The target was an Rrf2 family transcriptional regulator from Actinomycetes.

Target sequence: MSGRASTHFSVAVHVLTYLAGRGGGRAVSSDELSESANVHPVYIRQVLAPLRDAQIVRARRGAHGGWELARHSADIHLDEIFDLTTSEEPMLATHGPSPECSVGREISGILSTLQADVASAVRARLRERTVEGLVSDALLAASNRARQQTDVHPAGVAATRLP

Starting binder sequence: NSKSDAEKLLKRLRKKIAKLEKKIEELERELEEAKKKGDTAMVTFVEVELLEAEFQLVFAQKVMRVVEKIAKNN

The predicted pose of the binder on its target:
């Protein structure tokens, strides 16, 4: 059982960092994004729809169409992305207790408190990070690898393709 | 039989707790690997998963304590 961050969240973060880094101000097609994230193009559109509605990305029409950032990457915090890509189900998934007995009421109270606490802890951790920060860290990591290799040809610095 | 039902539930809760403890240990190793690589996106994903697993463990432990009271009082 994997509790890794939802697939929608991780794909959204990947797409946003790709747009901020490799996109370089151009619109990026769903096909290019799906190849980079290794997911189907329809899934890219499903993930990006709520981000478009929140004006984090926008779709550009035409021959040079695709997706682009609608905000500066320094203004895109990961807690907002998590909220927009996470299902309506609580993070602590469980079936409802029987409210008619004292045991069921006690367990329901424990669950309600912990659901609020985990949501708060996750949001606090994610608020500290931005898309710009992720891109900067990825660029730094790629630069450190290139420097350690000493003979890396400029064309061979494919690791600067981030994430 | 509420006593027998409570004891069966305790057995399942103990198994769930052990699985969660093992998962947390695995996630802690993944977190350290991601930190060494400077992979901040992966650090982020693992930290969320770790928080979720830790709270699931706390929930299971608290539920187990409630059920233990039922089994003990019979």
């Amino acid at each position: 059982m994997s509790g890794r961050a939802s697939t929608h969240f991780s794909v959204a973060v990947h797409v946003l960092t790709y747009l901020a880094g490799r996109g370089g101000g151009r619109a990026v097609s769903s096909d290019e994004l799906s190849e980079s994230a290794n997911v189907h193009p329809v899934y890219i559109r499903q993930v990006l729809a709520p981000l478009r509605d929140a004006q984090i990305v926008r779709a550009r029409r035409g021959a040079h169409g695709g997706w682009e950032l609608a905000r500066h990457s320094a203004d895109i915090h990961l807690d907002e992305i998590f909220d927009l890509t996470t299902s309506e189900e609580p993070m602590l998934a469980t079936h409802g207790p029987s409210p008619e007995c004292s045991v069921g009421r006690e367990i329901s109270g424990i669950l309600s408190t912990l659901q609020a606490d985990v949501a708060s802890a996750v949001r606090a951790r994610l608020r500290e990070r931005t898309v710009e920060g992720l891109v900067s860290d990825a660029l730094l990591a790629a630069s450190n690898r290139a420097r350690q290799q000493t003979d890396v040809h400029p064309a061979g610095v494919a690791a600067t393709r981030l994430p | 039989n509420s006593k027998s039902d409570a004891e069966k539930l305790l057995k399942r809760l103990r198994k769930k707790i052990a699985k969660l403890e093992k998962k947390i240990e695995e996630l802690e190793r993944e977190l350290e690997e991601a930190k060494k690589k400077g992979d901040t996106a992966m650090v982020t994903f693992v930290e969320v998963e770790l928080l979720e697993a830790e709270f699931q463990l706390v929930f299971a432990q608290k539920v187990m304590r409630v059920v233990e009271k039922i089994a003990k009082n019979n």

All structures and effects were computed, with each outcome called from a model's assessment of the interface and none measured in a laboratory.

The first step swapped Leu51 to Val and Gln56 to Met in the binder's second helix. Leu51 had rested against target Ala121 and Val122, while Gln56 had grazed target Met1, Met91 and Leu92. Per the model, the pair probably lowered affinity sharply. No reliable pose emerged. The shorter valine may have left a gap, but the two effects could not be separated, and the starting design was kept.

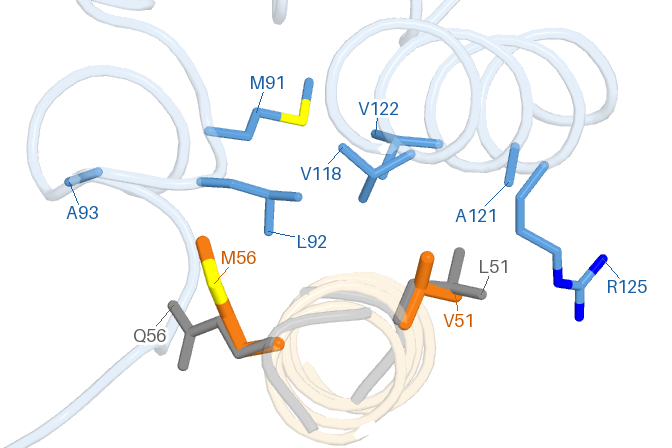
Leu51 to Val and Gln56 to Met are overlaid on the earlier pose near target Met91, Leu92, Ala121 and Val122, with old side chains gray, new ones orange and target residues blue. Here and below, any dashes link polar atoms that lie close in one sampled model; the text follows the consensus of the predictions, so the two can differ.

Next came Lys23 to Trp, in the first helix, and Glu49 to Trp, in the second. Lys23 had brushed target Met1, and Glu49 had lacked a consistent partner. Against the best design so far, the variant ranked far lower for predicted binding. Trp49 formed a hydrogen bond to target Ser6, Trp23 made no lasting contact, and binder Phe55 traded target Asp117 for Gln115. These modest changes did not explain so large a loss.

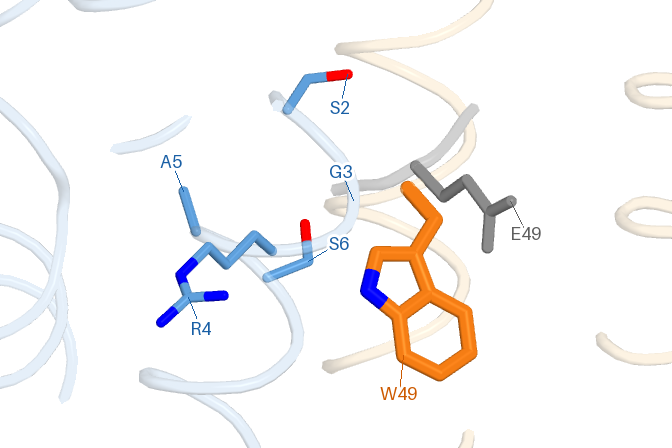
Glu49 to Trp is shown beside target residues Ser2 to Ser6.

The third step swapped Phe55 to Tyr and Ile70 to Trp. Phe55 had covered target Leu92, Leu114, Asp117, Val118 and Ala121, and Ile70 had met target Val103. The modelled interface was plausibly more stable, and both swaps were carried forward. Tyr55 retained Leu114, Asp117 and Val118, while Trp70 stayed on Val103. A hydroxyl may have suited the polar edge of the first patch, or the larger ring may have covered the valine better, but no new partner accounted for the gain.

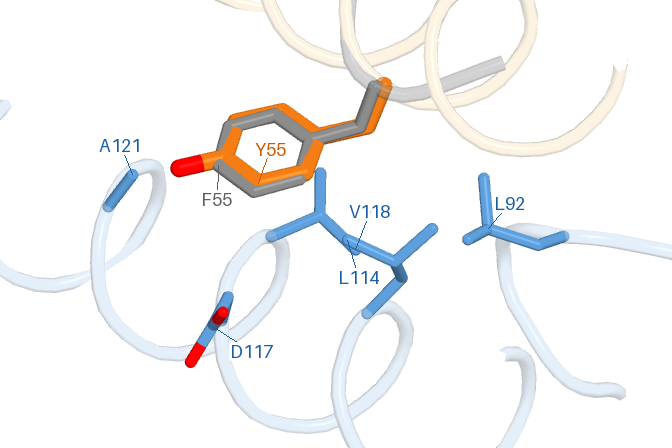
Phe55 to Tyr is shown with target Leu92, Leu114, Asp117, Val118 and Ala121.

Glu47 to Asp was then combined with Val48 to Thr. Glu47 had formed salt bridges with target Arg125 and Arg129, and Val48 had nestled against target Phe82, Val122 and Leu126. The predictions read as a probable large loss in affinity. The binder docked differently, with Asp47 barely reaching target Thr160 and Arg161, and Thr48 on target Phe9, Ser10 and Val13. Shortening the acid and putting a hydroxyl into a hydrophobic site could each have undermined the original arrangement.

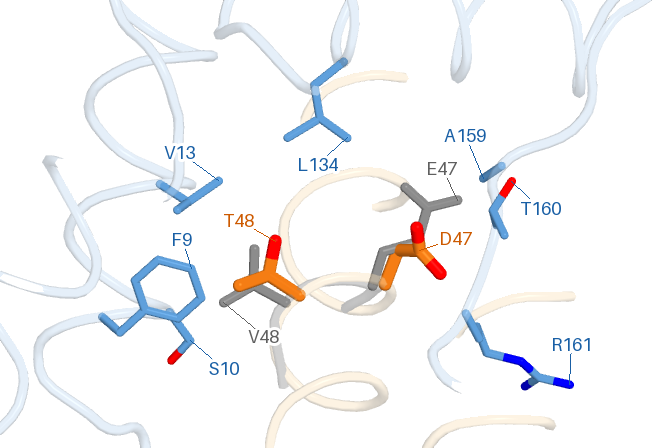
Glu47 to Asp and Val48 to Thr are shown near target Phe9, Val13, Thr160 and Arg161, with the old binder overlaid on the new pose.

The fifth step swapped Phe45 to Val and Glu52 to Gln. Phe45 had lain against target Phe9, Ser10 and Val13, whereas Glu52 had only skimmed target Phe82 and Val118. With these swaps, predicted binding went down steeply. Val45 kept the same partners and Gln52 met Phe82, but the binder shifted, and its Thr40 lost a hydrogen bond to target Asp137. Valine possibly filled too little of the ring's space to hold that end in place.

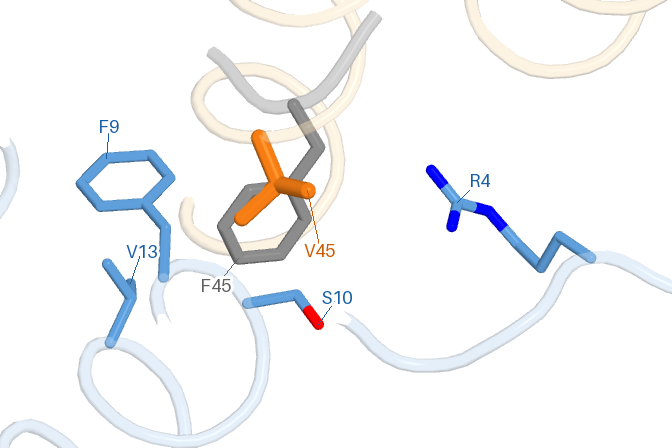
Phe45 to Val is shown with target Arg4, Phe9, Ser10 and Val13.

Phe45 to Tyr was tried with Gln56 to Asn. The old side chains had, respectively, occupied the target's Phe9 patch and lightly touched its Met91 and Leu92. According to the model, affinity probably fell a long way. The binder could not be placed with confidence. The patch may have had no room for a hydroxyl, although the shortened amide at 56 could also have been responsible.

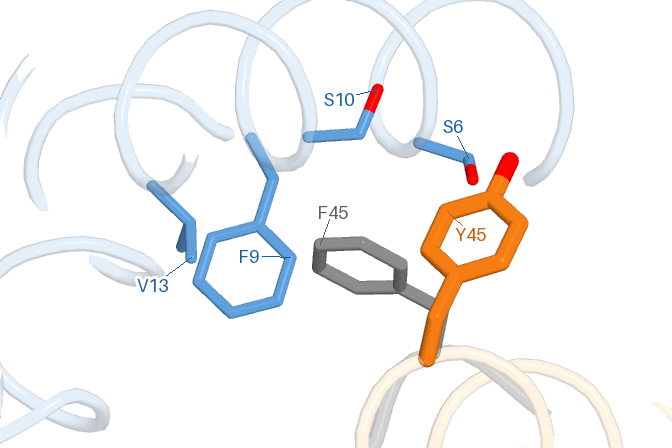
Phe45 to Tyr is overlaid on the earlier pose beside target Ser6, Phe9, Ser10 and Val13.

The seventh step swapped Thr44 to Val and Phe45 to Trp. Thr44 had hydrogen-bonded to target Arg129, next to where Phe45 met target Phe9, Ser10 and Val13. Benchmarked against the best design so far, the variant ranked much lower for predicted binding. It yielded no dependable pose. Valine could not supply threonine's hydrogen bond, and tryptophan was perhaps too bulky for the site.

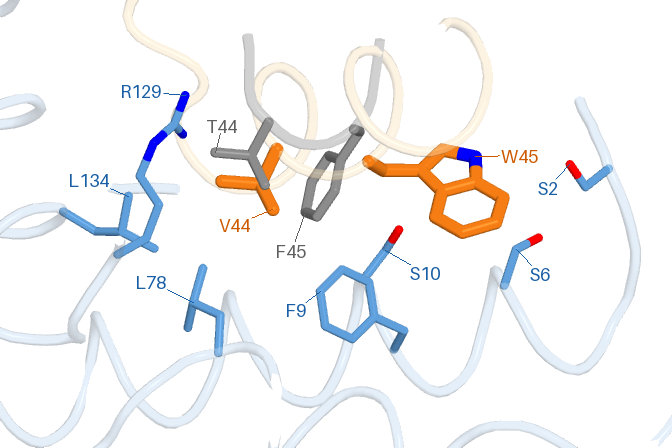
Thr44 to Val and Phe45 to Trp are shown with target Phe9, Ser10, Leu78, Arg129 and Leu134.

Phe45 to Leu followed, together with Lys62 to Leu. Phe45 had sat on the target's Phe9 patch, and Lys62 had lain along target Ile110. The computed interface was plausibly far less stable. In a different pose, Leu45 met target Ser10 and His14, and Leu62 met target Leu114. Hydrophobicity alone seemed insufficient at 45, though removing the charge at 62 may also have favored the relocation.

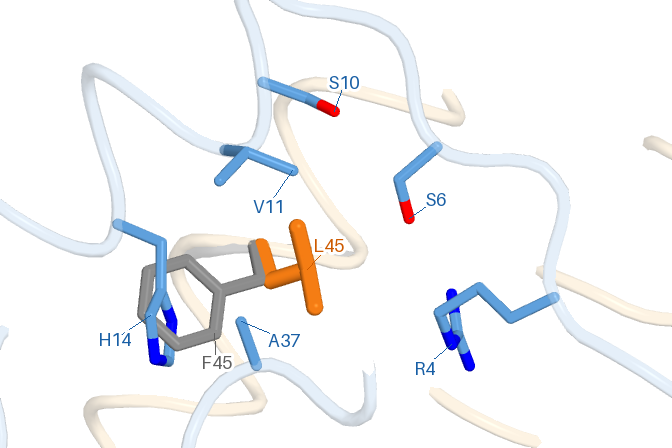
Phe45 to Leu is shown near target Ser10, Val11 and His14, with the old binder overlaid on the new pose.

The ninth step swapped Gln56 to Phe and Phe59 to Trp. Gln56 had sat at the fringe of target Met91 and Leu92, while Phe59 had fitted among target Ile107, Ile110, Leu111 and Leu114. The likely reading was a large drop in predicted affinity. The model settled on no clear placement. Two enlarged side chains about one helical turn apart may have crowded this hydrophobic surface.

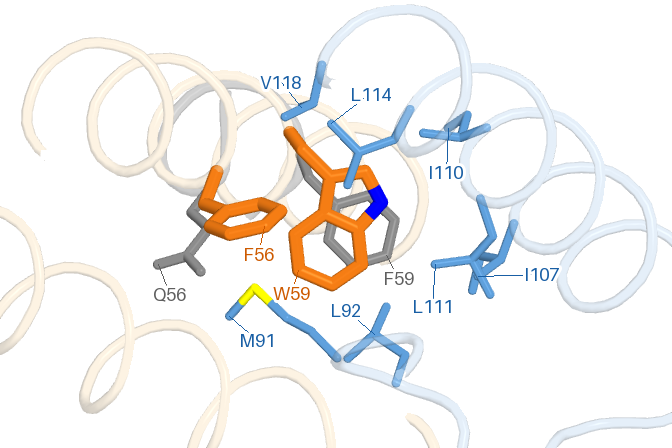
Gln56 to Phe and Phe59 to Trp are shown with target Met91, Leu92, Ile107, Ile110, Leu111 and Leu114.

Leu51 to Ile was paired with Lys69 to Arg. Leu51 had contacted target Ala121 and Val122, and Lys69 had no regular partner. Once these swaps were made, predicted binding went up, and both were kept. Ile51 held the same contacts, while Arg69 formed a salt bridge with target Glu106. That bridge was a plausible source of the gain, although isoleucine, which preserved leucine's volume, might also have fitted better.

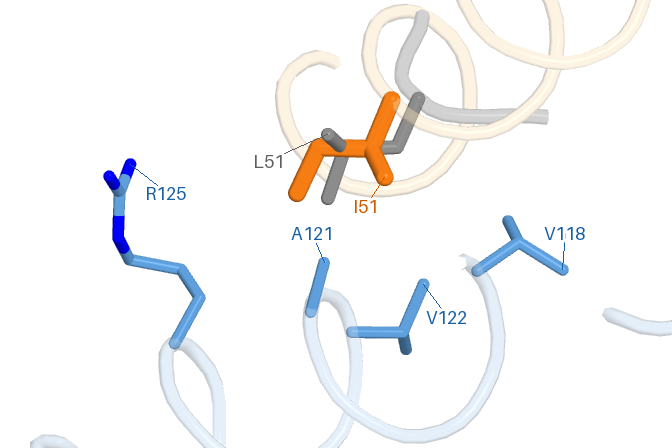
Leu51 to Ile is shown with target Val118, Ala121, Val122 and Arg125.

The eleventh step swapped Leu9 to Tyr, in the first helix, and Lys62 to Gln. Leu9 had made no persistent target contact, and Lys62 had leaned on target Ile110. Per the model, the pair probably left affinity about the same, and neither swap was kept. Tyr9 reached target His95 and Pro97, and Gln62 stayed on Ile110. Either both effects were small or one offset the other.

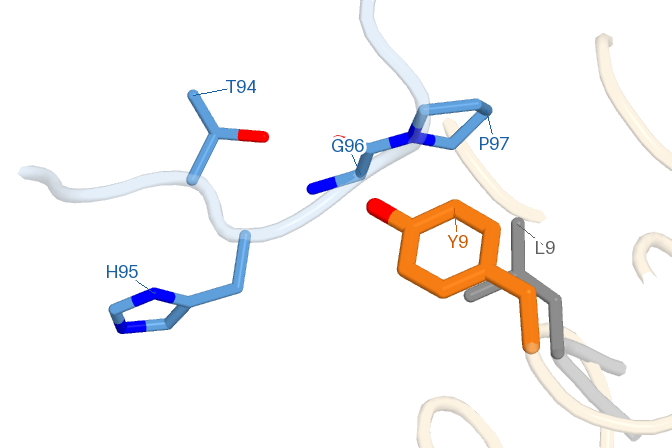
Leu9 to Tyr is shown beside target Thr94, His95, Gly96 and Pro97.

Glu49 to Arg was then tested with Tyr55 to Ala. Glu49 had grazed target Ser2 and Gly3, and Tyr55 had covered target Leu114, Asp117 and Val118. Compared with the best design so far, this variant ranked far lower for predicted binding. Ala55 retained only Val118, and Arg49 sat loosely by target Arg4 and Ser6. New contacts with target Met91 apparently did not make up for losing the ring, placing like charges together, or both.

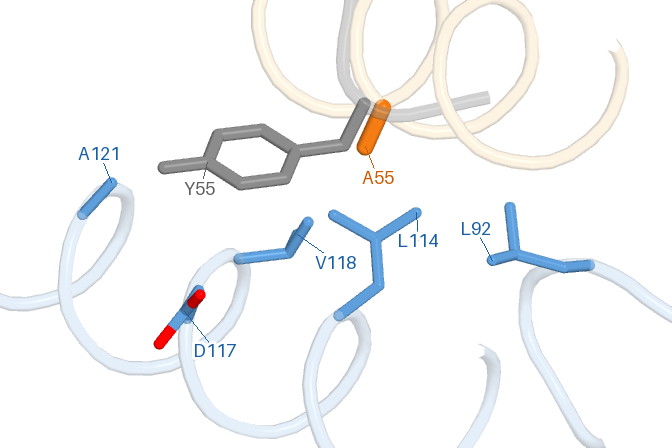
Tyr55 to Ala is shown with target Leu92, Leu114, Asp117, Val118 and Ala121.

The thirteenth step swapped Lys37 to Arg and Glu47 to Lys. Lys37, in the first helix, had just reached target Ala141, while Glu47 had paired with target Arg125 and Arg129. The predicted interface was plausibly much less stable. The binder moved to another pose, in which neither new residue held a target contact. Reversing the charge opposite two arginines was the likelier cause.

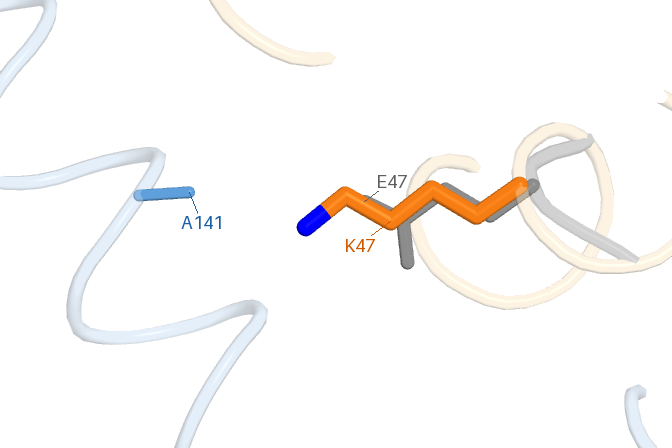
Glu47 to Lys is shown with target Ala141, with the old binder overlaid on the new pose.

Val48 to Met came next, with Lys62 to Leu. Val48 had tucked against target Val122 and Leu126, and Lys62 against target Ile110. The model's verdict was a probable heavy loss in affinity. The pose changed, bringing Met48 to target Phe9 and Leu62 to target Leu114. Methionine may have been too long for valine's site, but Leu62 had also accompanied the rearrangement in the eighth step.

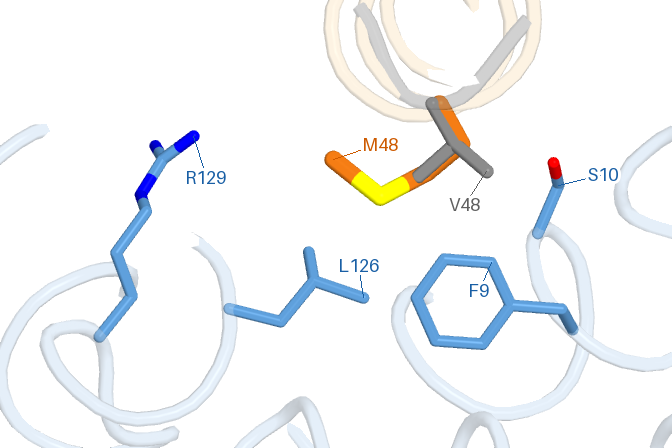
Val48 to Met is shown with target Phe9, Ser10, Leu126 and Arg129, with the old binder overlaid on the new pose.

The fifteenth step swapped Thr44 to Leu and Phe45 to His. These residues had provided the hydrogen bond to target Arg129 and the packing on target Phe9, Ser10 and Val13. With both replaced, predicted binding went down greatly. Leu44 met target Val13, Leu78 and Leu134, and His45 hydrogen-bonded to Ser10, but binder Thr40 lost its hold on target Arg129 and Asp137. The new contacts seemed a poor exchange for the original polar network and nonpolar ring.

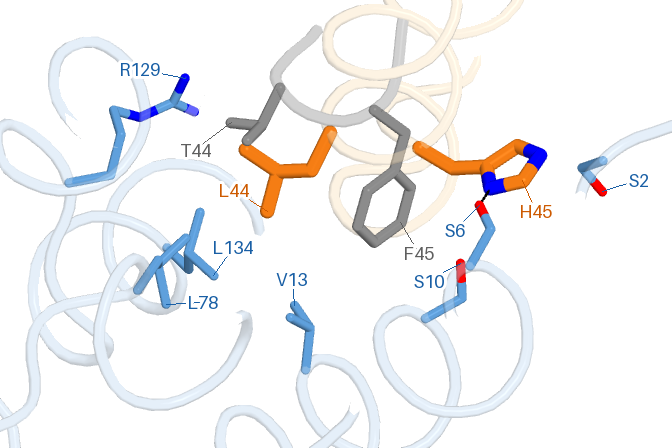
Thr44 to Leu and Phe45 to His are shown with target Ser10, Val13, Leu78, Arg129 and Leu134.

Glu47 to Trp was combined with Tyr55 to Thr. Glu47 had bridged target Arg125 and Arg129, and Tyr55 had spanned target Leu114, Asp117 and Val118. By the model's estimate, affinity probably dropped severely. In a new pose, Trp47 lay against target Leu78, Arg129, Leu134 and Pro163, and Thr55 against target Val122. Removing both the acid and the central ring presumably left too little to fix the helix in register.

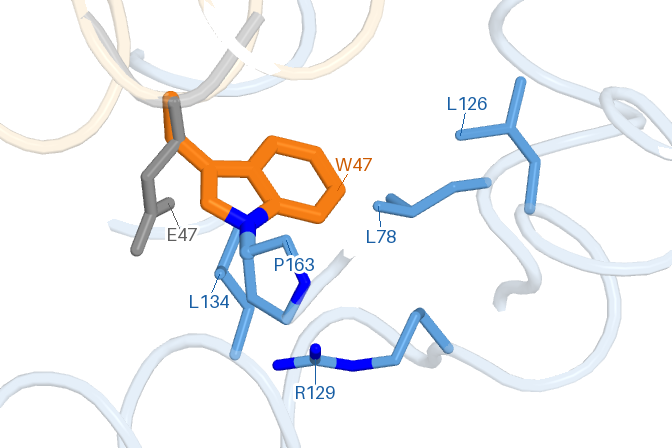
Glu47 to Trp is shown with target Leu78, Arg129, Leu134 and Pro163, with the old binder overlaid on the new pose.

The seventeenth step swapped Glu52 to Leu and Lys62 to Glu. Glu52 had lightly touched target Met91, Leu92 and Val118, and Lys62 had rested on target Ile110. Set against the best design so far, the variant ranked much lower for predicted binding. The binder docked in another way, with Leu52 on target Phe9 and Phe82, and Glu62 on target Leu114. An acid at 62 may have been unwelcome near the target's Glu106, or leucine may have favored the competing site.

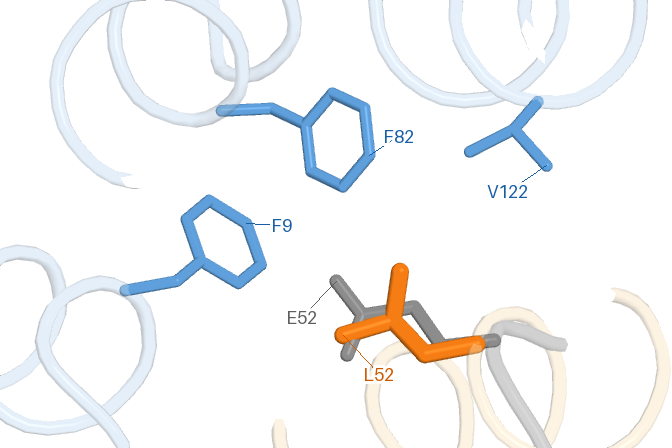
Glu52 to Leu is shown with target Phe9, Phe82 and Val122, with the old binder overlaid on the new pose.

Val48 to Arg was then paired with Arg69 to Lys. Val48 had contacted target Val122 and Leu126, and Arg69 had formed the salt bridge with target Glu106. The modelled interface was plausibly far less stable. No trustworthy pose was found. Since lysine at 69 had been compatible with earlier poses, the long, charged arginine in a hydrophobic site was the stronger suspect.

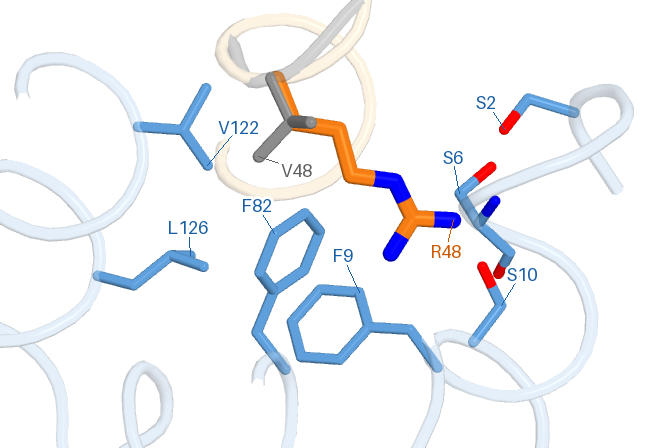
Val48 to Arg is overlaid on the earlier pose near target Phe9, Phe82, Val122 and Leu126.

The nineteenth step swapped Leu9 to Tyr and Glu52 to Ile. Leu9 had lacked a stable partner, and Glu52 had skimmed target Met91, Leu92 and Val118. The predictions pointed to a probable gain in affinity, and both swaps were kept. Tyr9 lay along the target loop from His95 to Pro99, touched Ile107 and hydrogen-bonded to the Gly96 backbone. Ile52 met target Met91, and binder Leu13 and Lys16 now reached His95. The two swaps may have held the loop from both ends. Tyr9 had brought no net gain alongside Gln62, so neither swap could be credited alone.

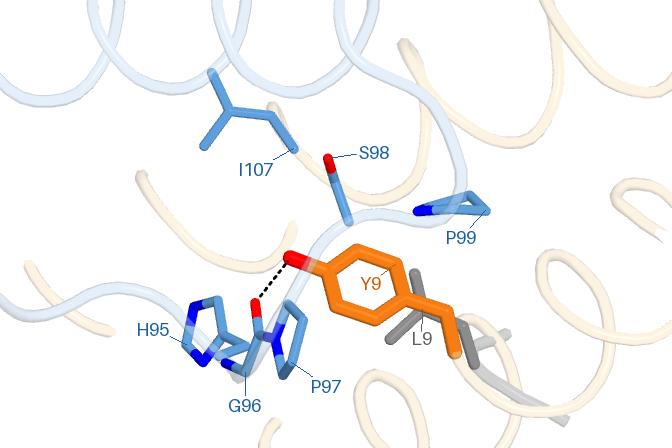
Leu9 to Tyr is shown with target His95, Gly96, Pro97, Ser98, Pro99 and Ile107.

This variant was the best overall, with a confidently modelled interface and a predicted binding rank far above the start. It carried Leu9 to Tyr, Leu51 to Ile, Glu52 to Ile, Phe55 to Tyr, Lys69 to Arg and Ile70 to Trp.

Final binder sequence: NSKSDAEKYLKRLRKKIAKLEKKIEELERELEEAKKKGDTAMVTFVEVELIIAEYQLVFAQKVMRVVERWAKNN

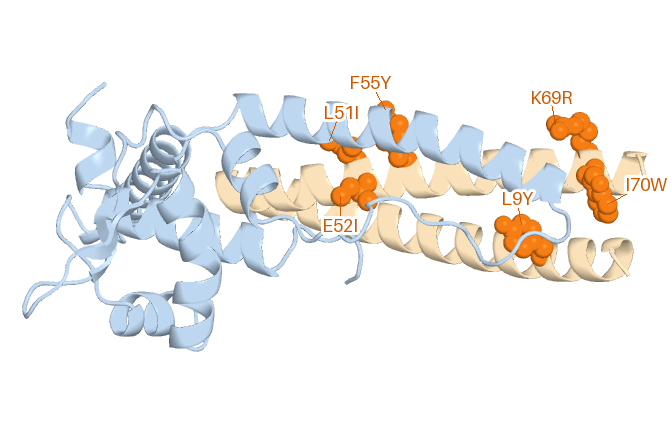
The whole final complex is shown with the target pale blue, the binder pale orange and the side chains that differ from the start as orange spheres.

With the caveat that all swaps came in pairs, the predictions favored a second helix with closely fitted nonpolar side chains: Phe45 on target Phe9 and Val13, a compact Val48 on target Val122 and Leu126, Ile51 on target Ala121, an aromatic ring at 55 over target Leu114 and Val118, and Phe59 among target Ile107, Ile110 and Leu111. Polar residues flanked this strip. At one end, binder Thr40 bonded to target Asp137, Thr44 to Arg129, and Glu47 to both Arg125 and Arg129. At the other, binder Arg69 paired with target Glu106, and Trp70 covered target Val103. The favored design also engaged the target's Met91 to Pro99 loop through a nonpolar Ile52 and an aromatic, hydrogen-bonding Tyr9.

The predictions disfavored every variant that replaced binder Thr44, Phe45, Glu47, Val48, Glu49 or Gln56, as well as those with a small residue at 51 or 55, tryptophan at 59, or leucine or glutamate at 62. They favored keeping the fitted core and its polar anchors while adding contacts at the edges.